A tryptophan on a helix was the landmark of this site on the Mth938-like domain-containing protein from an unclassified Kangiella. A nanobody was modelled against that helix, the loop after it and a neighbouring strand. All structures and binding outcomes described here were predictions, with no experiment behind them.

Target sequence: MNSYDNSKIIINGVSYSEPIAINGEKIITNSAIPAIKDMSIKDLKSLGFSDYEVVLLGTGNTLEFPDWELVEEAQCLGTPLEIMNTGAACRTFAILAGEGRKVLAILQP

Starting nanobody: EVQLVESGGGLVQAGESLRLSCAASGSIATMLLVGWYRQPPGKQREGVAAILLLGSTMYAESVKGRFAISKANAKNTVYLQMNSLRPEDTAVYYCKVIWEKREYWGQGTQVTVSS

The predicted pose of the binder on its target:
């Protein structure tokens, strides 16, 4: 069960106050996930961006867009990068992963 | 290959509205980004508004609350509703899509806002 409350990301009952990434199999807690405004295409590639059908970027309590150039570069790699607040990302991840889709969620607290 | 044709530009006075249209030759429902960009006189092209594949929208800070992007998948058309226009919105507006790892651009339509 994945949820988001009080700027904390809750995965299977464990609370995270730092950025994390999740896929249908595991939680990636030791990656150096930068703030939204500092994120680069290299950061996305290091998380295996192109291996997924869709990548969700959860931006915390409120919606925050990365630089336009990052979004454009990511979309040109061929996997959709979708940007939403972290609560929405958790809900969308649950739906997509439950359908058996190969999804990555990169979540800011 | 995707062809994009913009329309709806013109000369208007500050405070008025315009609606831009961009007709695409391919299915926009599967495009990873559909959007509007602009090039003001003497400046670099900049992003204005975009729709991502799952429906998220992006806006430049300077147009938030005044411009609205939308699309009609059945018509393969992207729209930009521009309200409360200002002289600084004067630019050539371009439609852009990203499909199958490539960017495609329209020819542009001129929007001129007089004070």
């Amino acid at each position: 069960m994945n949820s988001y409350d009080n700027s904390k990301i809750i995965i299977n009952g464990v609370s995270y106050s730092e950025p994390i990434a999740i896929n249908g199999e595991k939680i990636i807690t030791n990656s150096a996930i930068p703030a939204i405004k500092d994120m680069s295409i290299k950061d996305l590639k290091s998380l295996g961006f192109s291996d997924y059908e869709v990548v969700l970027l959860g931006t915390g309590n409120t919606l925050e867009f990365p630089d336009w150039e990052l979004v454009e570069e990511a979309q040109c790699l061929g996997t959709p990068l979708e940007i939403m607040n972290t609560g929405a990302a958790c809900r969308t991840f649950a739906i997509l992963a439950g359908e058996g889709r190969k999804v990555l969620a990169i979540l800011q607290p | 290959e995707v062809q994009l044709v913009e329309s709806g530009g013109g000369l208007v006075q500050a405070g008025e509205s315009l609606r831009l249209s961009c007709a695409a030759s391919g299915s926009i429902a599967t495009m990873l980004l559909v959007g509007w960009y602009r090039q003001p006189p003497g400046k670099q092209r900049e992003g204005v508004a975009a729709i991502l594949l799952l429906g998220s929208t992006m806006y430049a800070e300077s147009v938030k609350g005044r411009f609205a992007i939308s699309k009609a998948n059945a018509k393969n058309t992207v729209y930009l509703q521009m309200n409360s226009l200002r002289p600084e919105d004067t630019a050539v507006y371009y439609c852009k899509v990203i499909w199958e790892k490539r960017e495609y651009w329209g020819q542009g339509t001129q929007v001129t806002v007089s004070s």

Numbering runs sequentially along each chain and follows no antibody scheme. At the start, binder Y37, A50 and M58 surrounded the tryptophan, target W68. CDR2 hydrogen-bonded to the target strand at E82 and I83, and binder K96 formed a salt bridge with target E72. Each design was made from, and compared with, the best one so far, called the reference.

The first swap, K101R, changed a CDR3 lysine that lay against target C76, L77 and G78. The model suggested that it did not appreciably affect recognition, so the reference stayed. Arginine kept those contacts and added a hydrogen bond to the backbone of target L77. One long, positive side chain apparently served as well as the other.

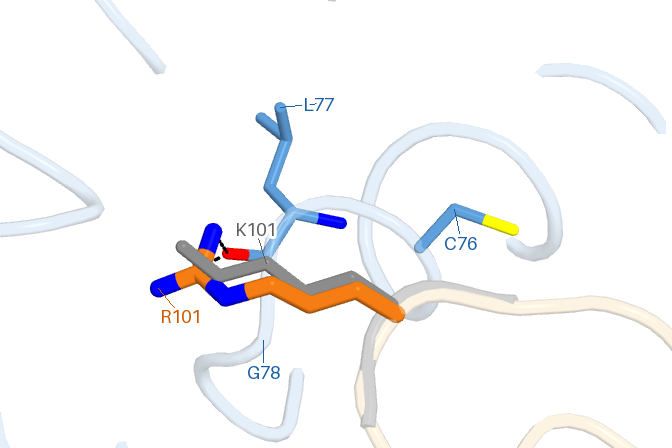
K101R beside target C76, L77 and G78, with the old side chain gray, the new one orange and target residues blue. Throughout, dashed lines are the polar contacts of just the one model drawn; the discussion ignores those that don't recur across predictions.

L54N replaced a CDR2 leucine that rested on target E82 and hydrogen-bonded to it through the backbone. Predicted binding was preserved in this mutant, and the swap was not kept. Asparagine still touched target E82, although the backbone bonds to it from binder positions 53 and 54 disappeared. Leucine had probably been contributing little.

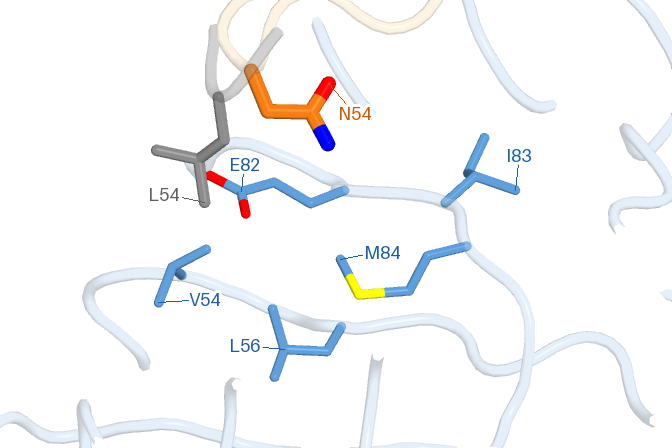
L54N near target V54, L56, E82, I83 and M84.

T57A trimmed a CDR2 threonine that only grazed target F65. The variant was predicted to gain affinity and became the reference. Alanine was just as peripheral, but binder Y37 gained a hydrogen bond to target W68, while binder L52 left target E82. The benefit was probably indirect, with a smaller residue letting the nanobody settle differently.

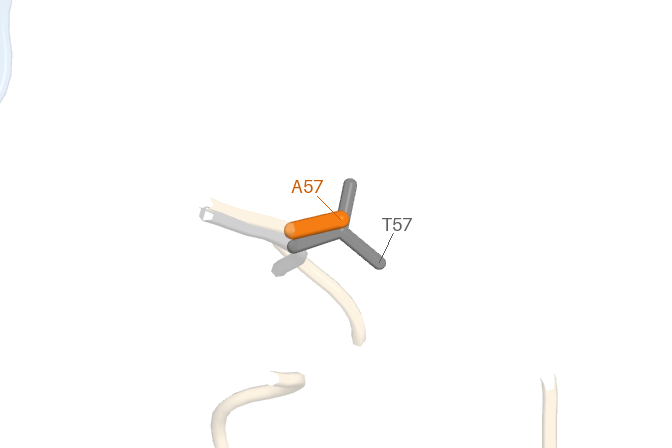
T57A, with no target residue close enough to be drawn.

I98F put a ring in place of the CDR3 isoleucine that sat against target E72, Q75 and C76. The model suggested that this greatly hindered recognition. Phenylalanine missed target E72, and contacts fell away at binder L32, L52 and K101. The ring may have fitted the helix surface poorly and displaced its neighbours.

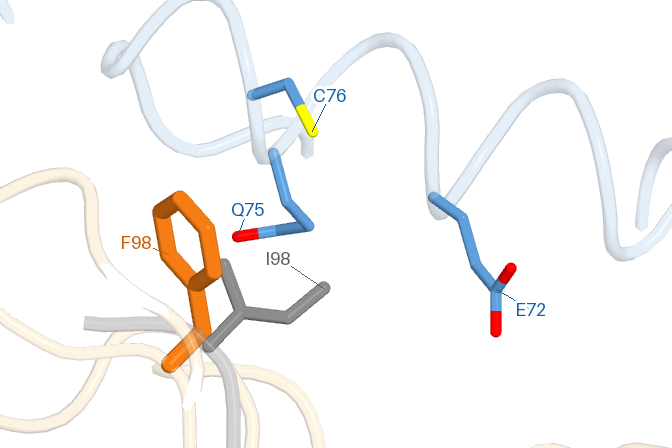
I98F beside target E72, Q75 and C76.

K101W returned to the lysine lying along target C76, L77 and G78. In this mutant, computed binding diminished. Tryptophan gave up target L77 and reached T79 and P80, while binder L32, L53 and I98 lost their respective contacts with target G78, P80 and E72. A broad, rigid ring seemed harder to accommodate than flexible lysine or arginine.

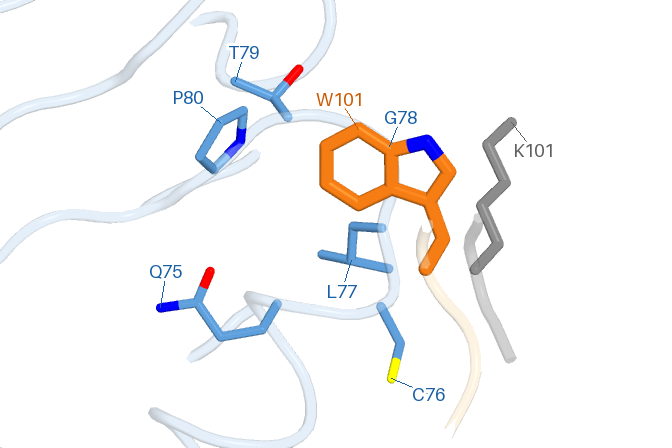
K101W alongside target residues Q75 through P80.

L52Y altered the CDR2 leucine nestled against target V71 and I83. The variant was expected to lose much of its affinity. It could not be placed reliably on the target, so its contacts were unknown. Tyrosine may simply have been too large for the space between helix and strand.

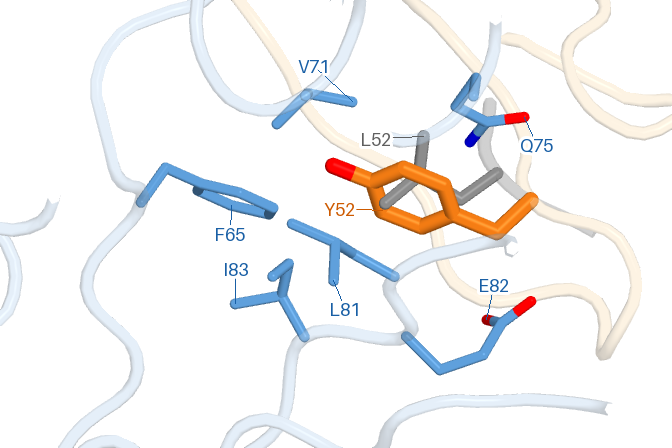
L52Y with target F65, V71, Q75, L81, E82 and I83.

A57K placed a long, charged side chain where alanine had scarcely reached target F65. The model suggested that the swap hindered recognition. Lysine made no closer contact, and the hydrogen bond from binder Y37 to target W68 vanished. That bond had arrived with alanine, which supported an indirect role for this position.

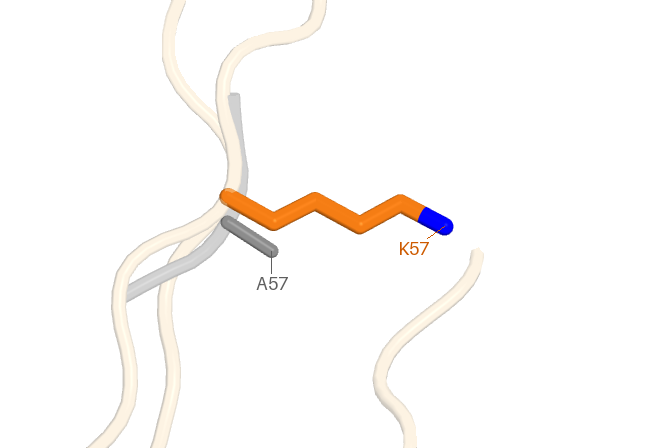
A57K, with no target residue near enough to appear.

L54F exchanged the leucine resting on target E82 for an aromatic residue. Predicted binding was enhanced, and this mutant, carrying T57A+L54F, became the reference. Phenylalanine kept the contact and backbone bond with target E82 and also reached target V54, L56 and T92, though binder K101 lost touch with target C76. The ring probably helped by covering a largely nonpolar patch that neither leucine nor asparagine had engaged.

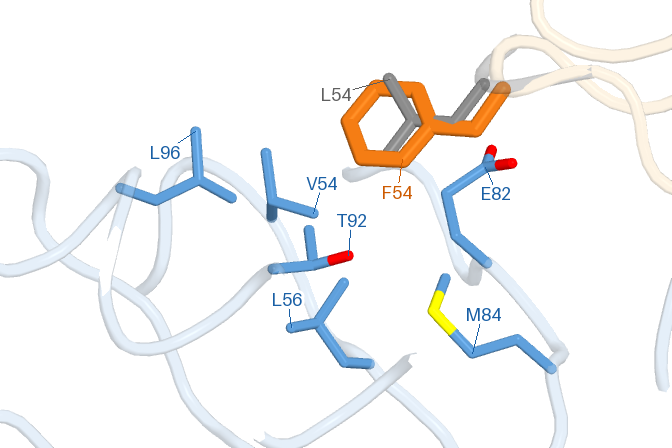
L54F among target V54, L56, E82, M84, T92 and L96.

F54R then replaced that ring, with its contacts to target V54, L56, E82 and T92, by a positive side chain. The variant was predicted to lose affinity. Arginine retained only the contact and backbone bond with target E82, and formed no salt bridge with it. Covering the nonpolar patch seemed to matter more than offering the glutamate an opposite charge.

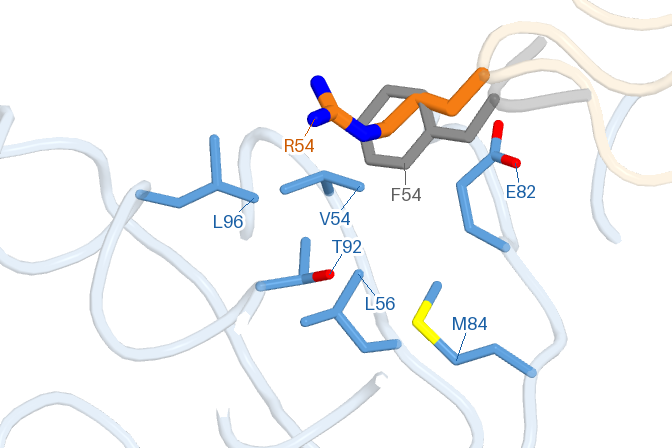
F54R among target V54, L56, E82, M84, T92 and L96.

A57Y enlarged the alanine at the fringe of target F65. The model suggested that recognition was severely hindered. Tyrosine itself hardly met the target. Some contacts appeared elsewhere, including a hydrogen bond from binder S56 to target E82, but binder Y37 lost its bond to target W68, and binder F54 came away from target L56 and T92. Bulk here probably shifted the seating of CDR2.

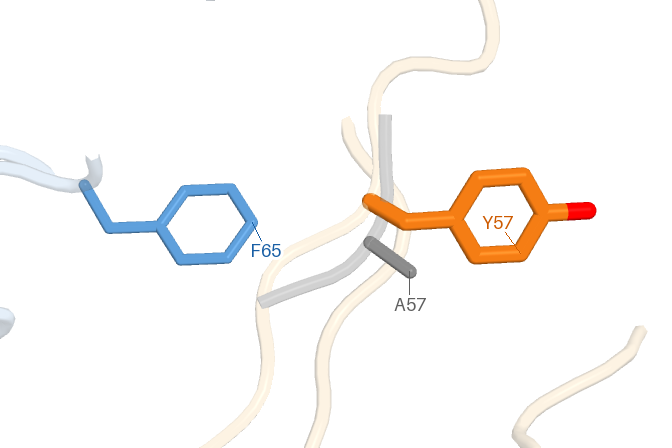
A57Y near target F65.

L33T changed a CDR1 leucine that only brushed target V71, E72 and Q75. Modelled binding diminished sharply in this mutant. Threonine met target Q75 and hydrogen-bonded to it, but binder L32 lost its backbone bond to Q75 and its contact with target G78. The bond from binder Y37 to target W68 also went. Leucine may have supported the loop in a way that a short, polar residue could not.

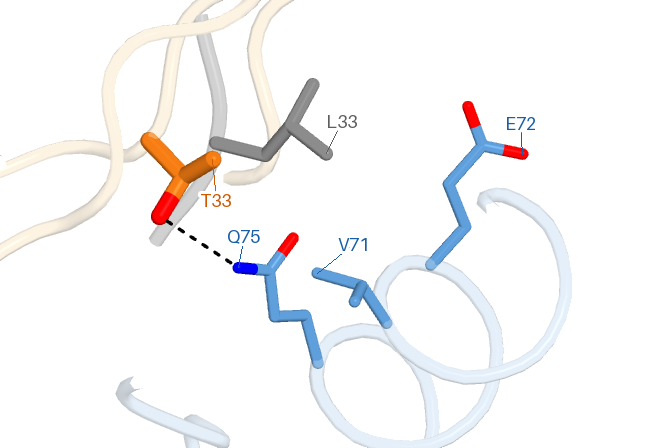
L33T beside target V71, E72 and Q75.

I98N set a polar amide where isoleucine had leaned on target E72, Q75 and C76. The variant was predicted to suffer a large loss of affinity. Asparagine only skimmed target Q75 and C76, while binder L32 parted from Q75 and binder L52 from target V71. The amide apparently could not reproduce the close nonpolar fit of isoleucine.

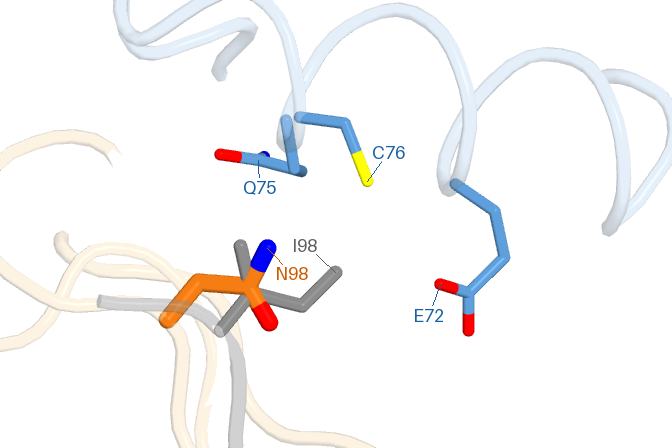
I98N with target E72, Q75 and C76.

M58V shortened the CDR2 methionine that spanned target F65, W68 and V71. According to the model, this strongly hindered recognition. Valine reached only target F65, and binder L52 also lost target V71. Since both side chains are hydrophobic, the length and flexibility of methionine were the likely difference.

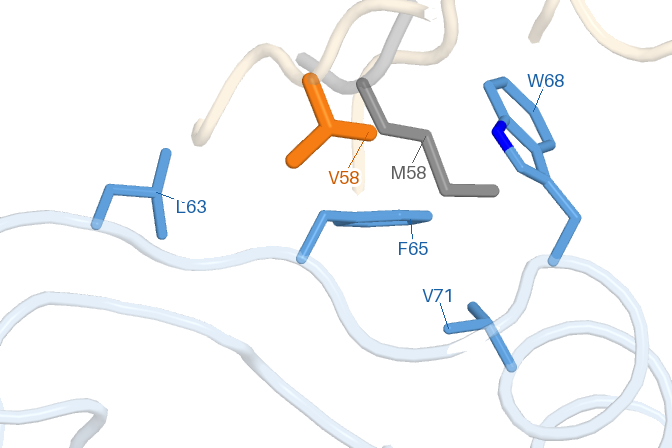
M58V near target L63, F65, W68 and V71.

I98L substituted an isomer for the isoleucine touching target E72, Q75 and C76. The mutant's predicted binding was greatly diminished. Leucine kept target Q75 and C76 but missed E72, binder L32 disengaged from Q75, and binder K101 left target L77. Together with the phenylalanine and asparagine designs, this suggested that the site needed isoleucine's particular shape, branched next to the backbone.

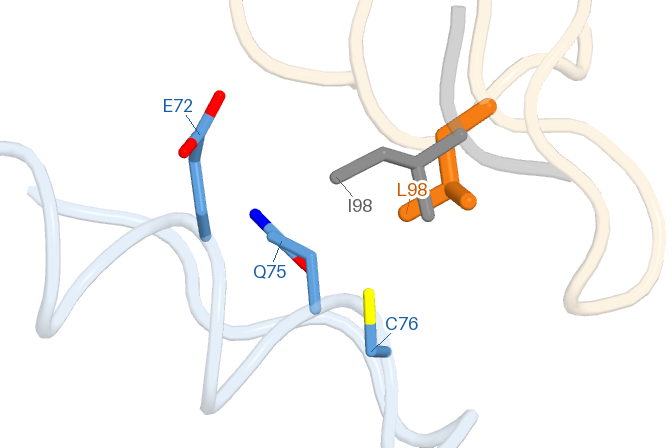
I98L next to target E72, Q75 and C76.

L32H changed the CDR1 leucine that covered target Q75, G78 and P80 and made a backbone hydrogen bond to Q75. The variant was expected to keep about the affinity of the reference, which stayed in place. Histidine lay against target Q75, T79 and P80 without that bond. New contacts from binder L33 to target Q75 and from binder K101 to target C76 may have compensated.

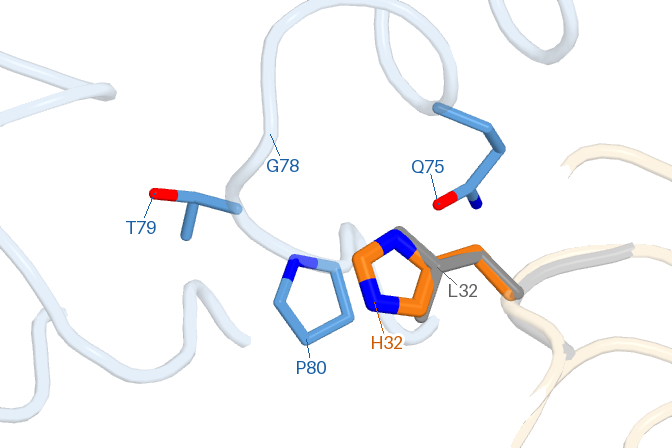
L32H beside target Q75, G78, T79 and P80.

L33M lengthened the leucine that lay at the edge of contact with target V71, E72 and Q75. The model suggested that recognition was essentially unaffected, and the swap was not carried forward. Methionine pressed against those residues and target W68, while binder L32 lost its backbone bond to Q75. A sizeable hydrophobic residue seemed sufficient here, and the added contacts brought no net gain.

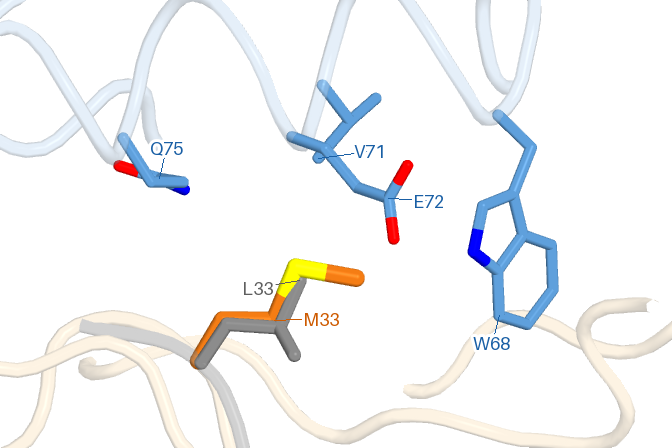
L33M with target W68, V71, E72 and Q75.

L32G removed the side chain that rested on target Q75, G78 and P80. Computed binding diminished in this mutant. Glycine made only glancing contact with target Q75 and E82, and binder L53 slipped off target P80. Because histidine had been tolerated, the likely cause was lost bulk or a more flexible loop.

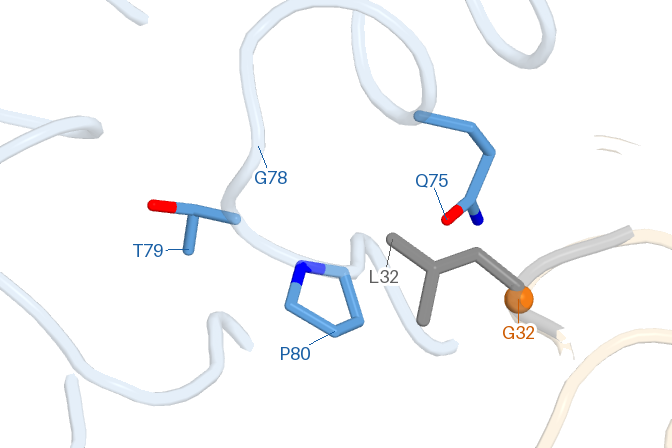
L32G near target Q75, G78, T79 and P80.

L33P put proline in place of the leucine lightly touching target V71, E72 and Q75. The variant was predicted to have far lower affinity. Proline contacted target Q75 and CDR2 gained contacts with target E82 and M84, but binder L32 lost its hold on target Q75 and G78. Proline restricts the backbone and lacks an amide hydrogen, so it may have distorted CDR1 as well as removing leucine's support.

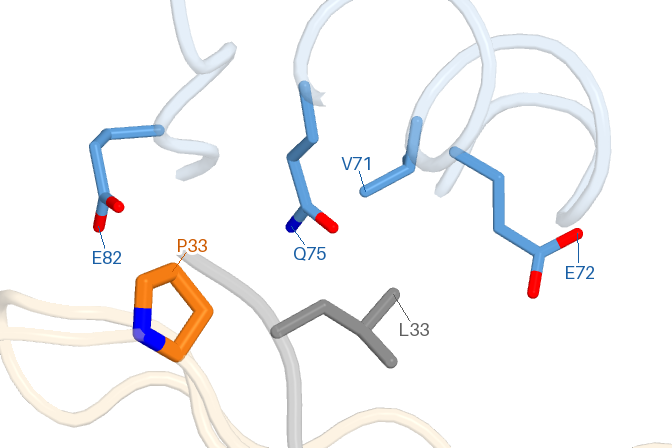
L33P beside target V71, E72, Q75 and E82.

The best design overall was T57A+L54F. Its predicted binding was far better than that of the starting nanobody, and its interface was modelled with confidence.

Final nanobody: EVQLVESGGGLVQAGESLRLSCAASGSIATMLLVGWYRQPPGKQREGVAAILLFGSAMYAESVKGRFAISKANAKNTVYLQMNSLRPEDTAVYYCKVIWEKREYWGQGTQVTVSS

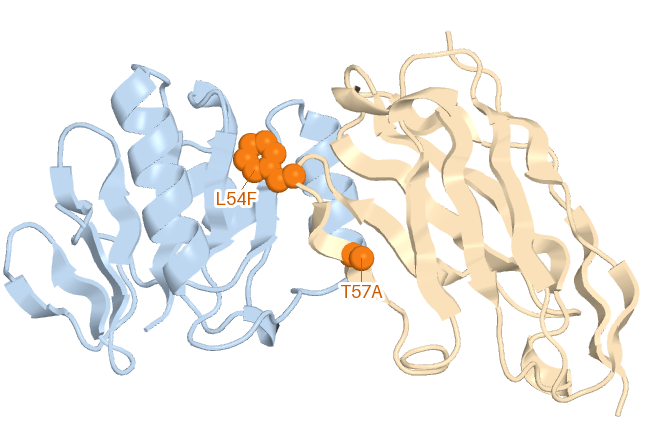
The final complex, with the target pale blue, the binder pale orange and the side chains changed by T57A+L54F as orange spheres.

The predictions favored a binder that fitted nonpolar side chains closely to this target. Along the helix, that meant isoleucine at binder position 98 against target E72, Q75 and C76, a long methionine at 58 across target F65, W68 and V71, and leucine at 52 against target V71 and I83. On the strand side, an aromatic ring at binder position 54 reached target V54, L56 and T92. Polar links completed the interface, though the partners were not varied: binder Y37 with target W68 and E72, binder K96 with target E72, and binder L53 and S56 with target E82 and I83.

At the binder's margins, the predictions favored a small residue at 57, leucine or methionine at 33, some bulk at 32, and a flexible, positive residue at 101. They disfavored large rings at 52, 57, 98 and 101, lysine at 57, arginine in place of the ring at 54, valine at 58, glycine at 32, threonine or proline at 33, and asparagine or even leucine at 98.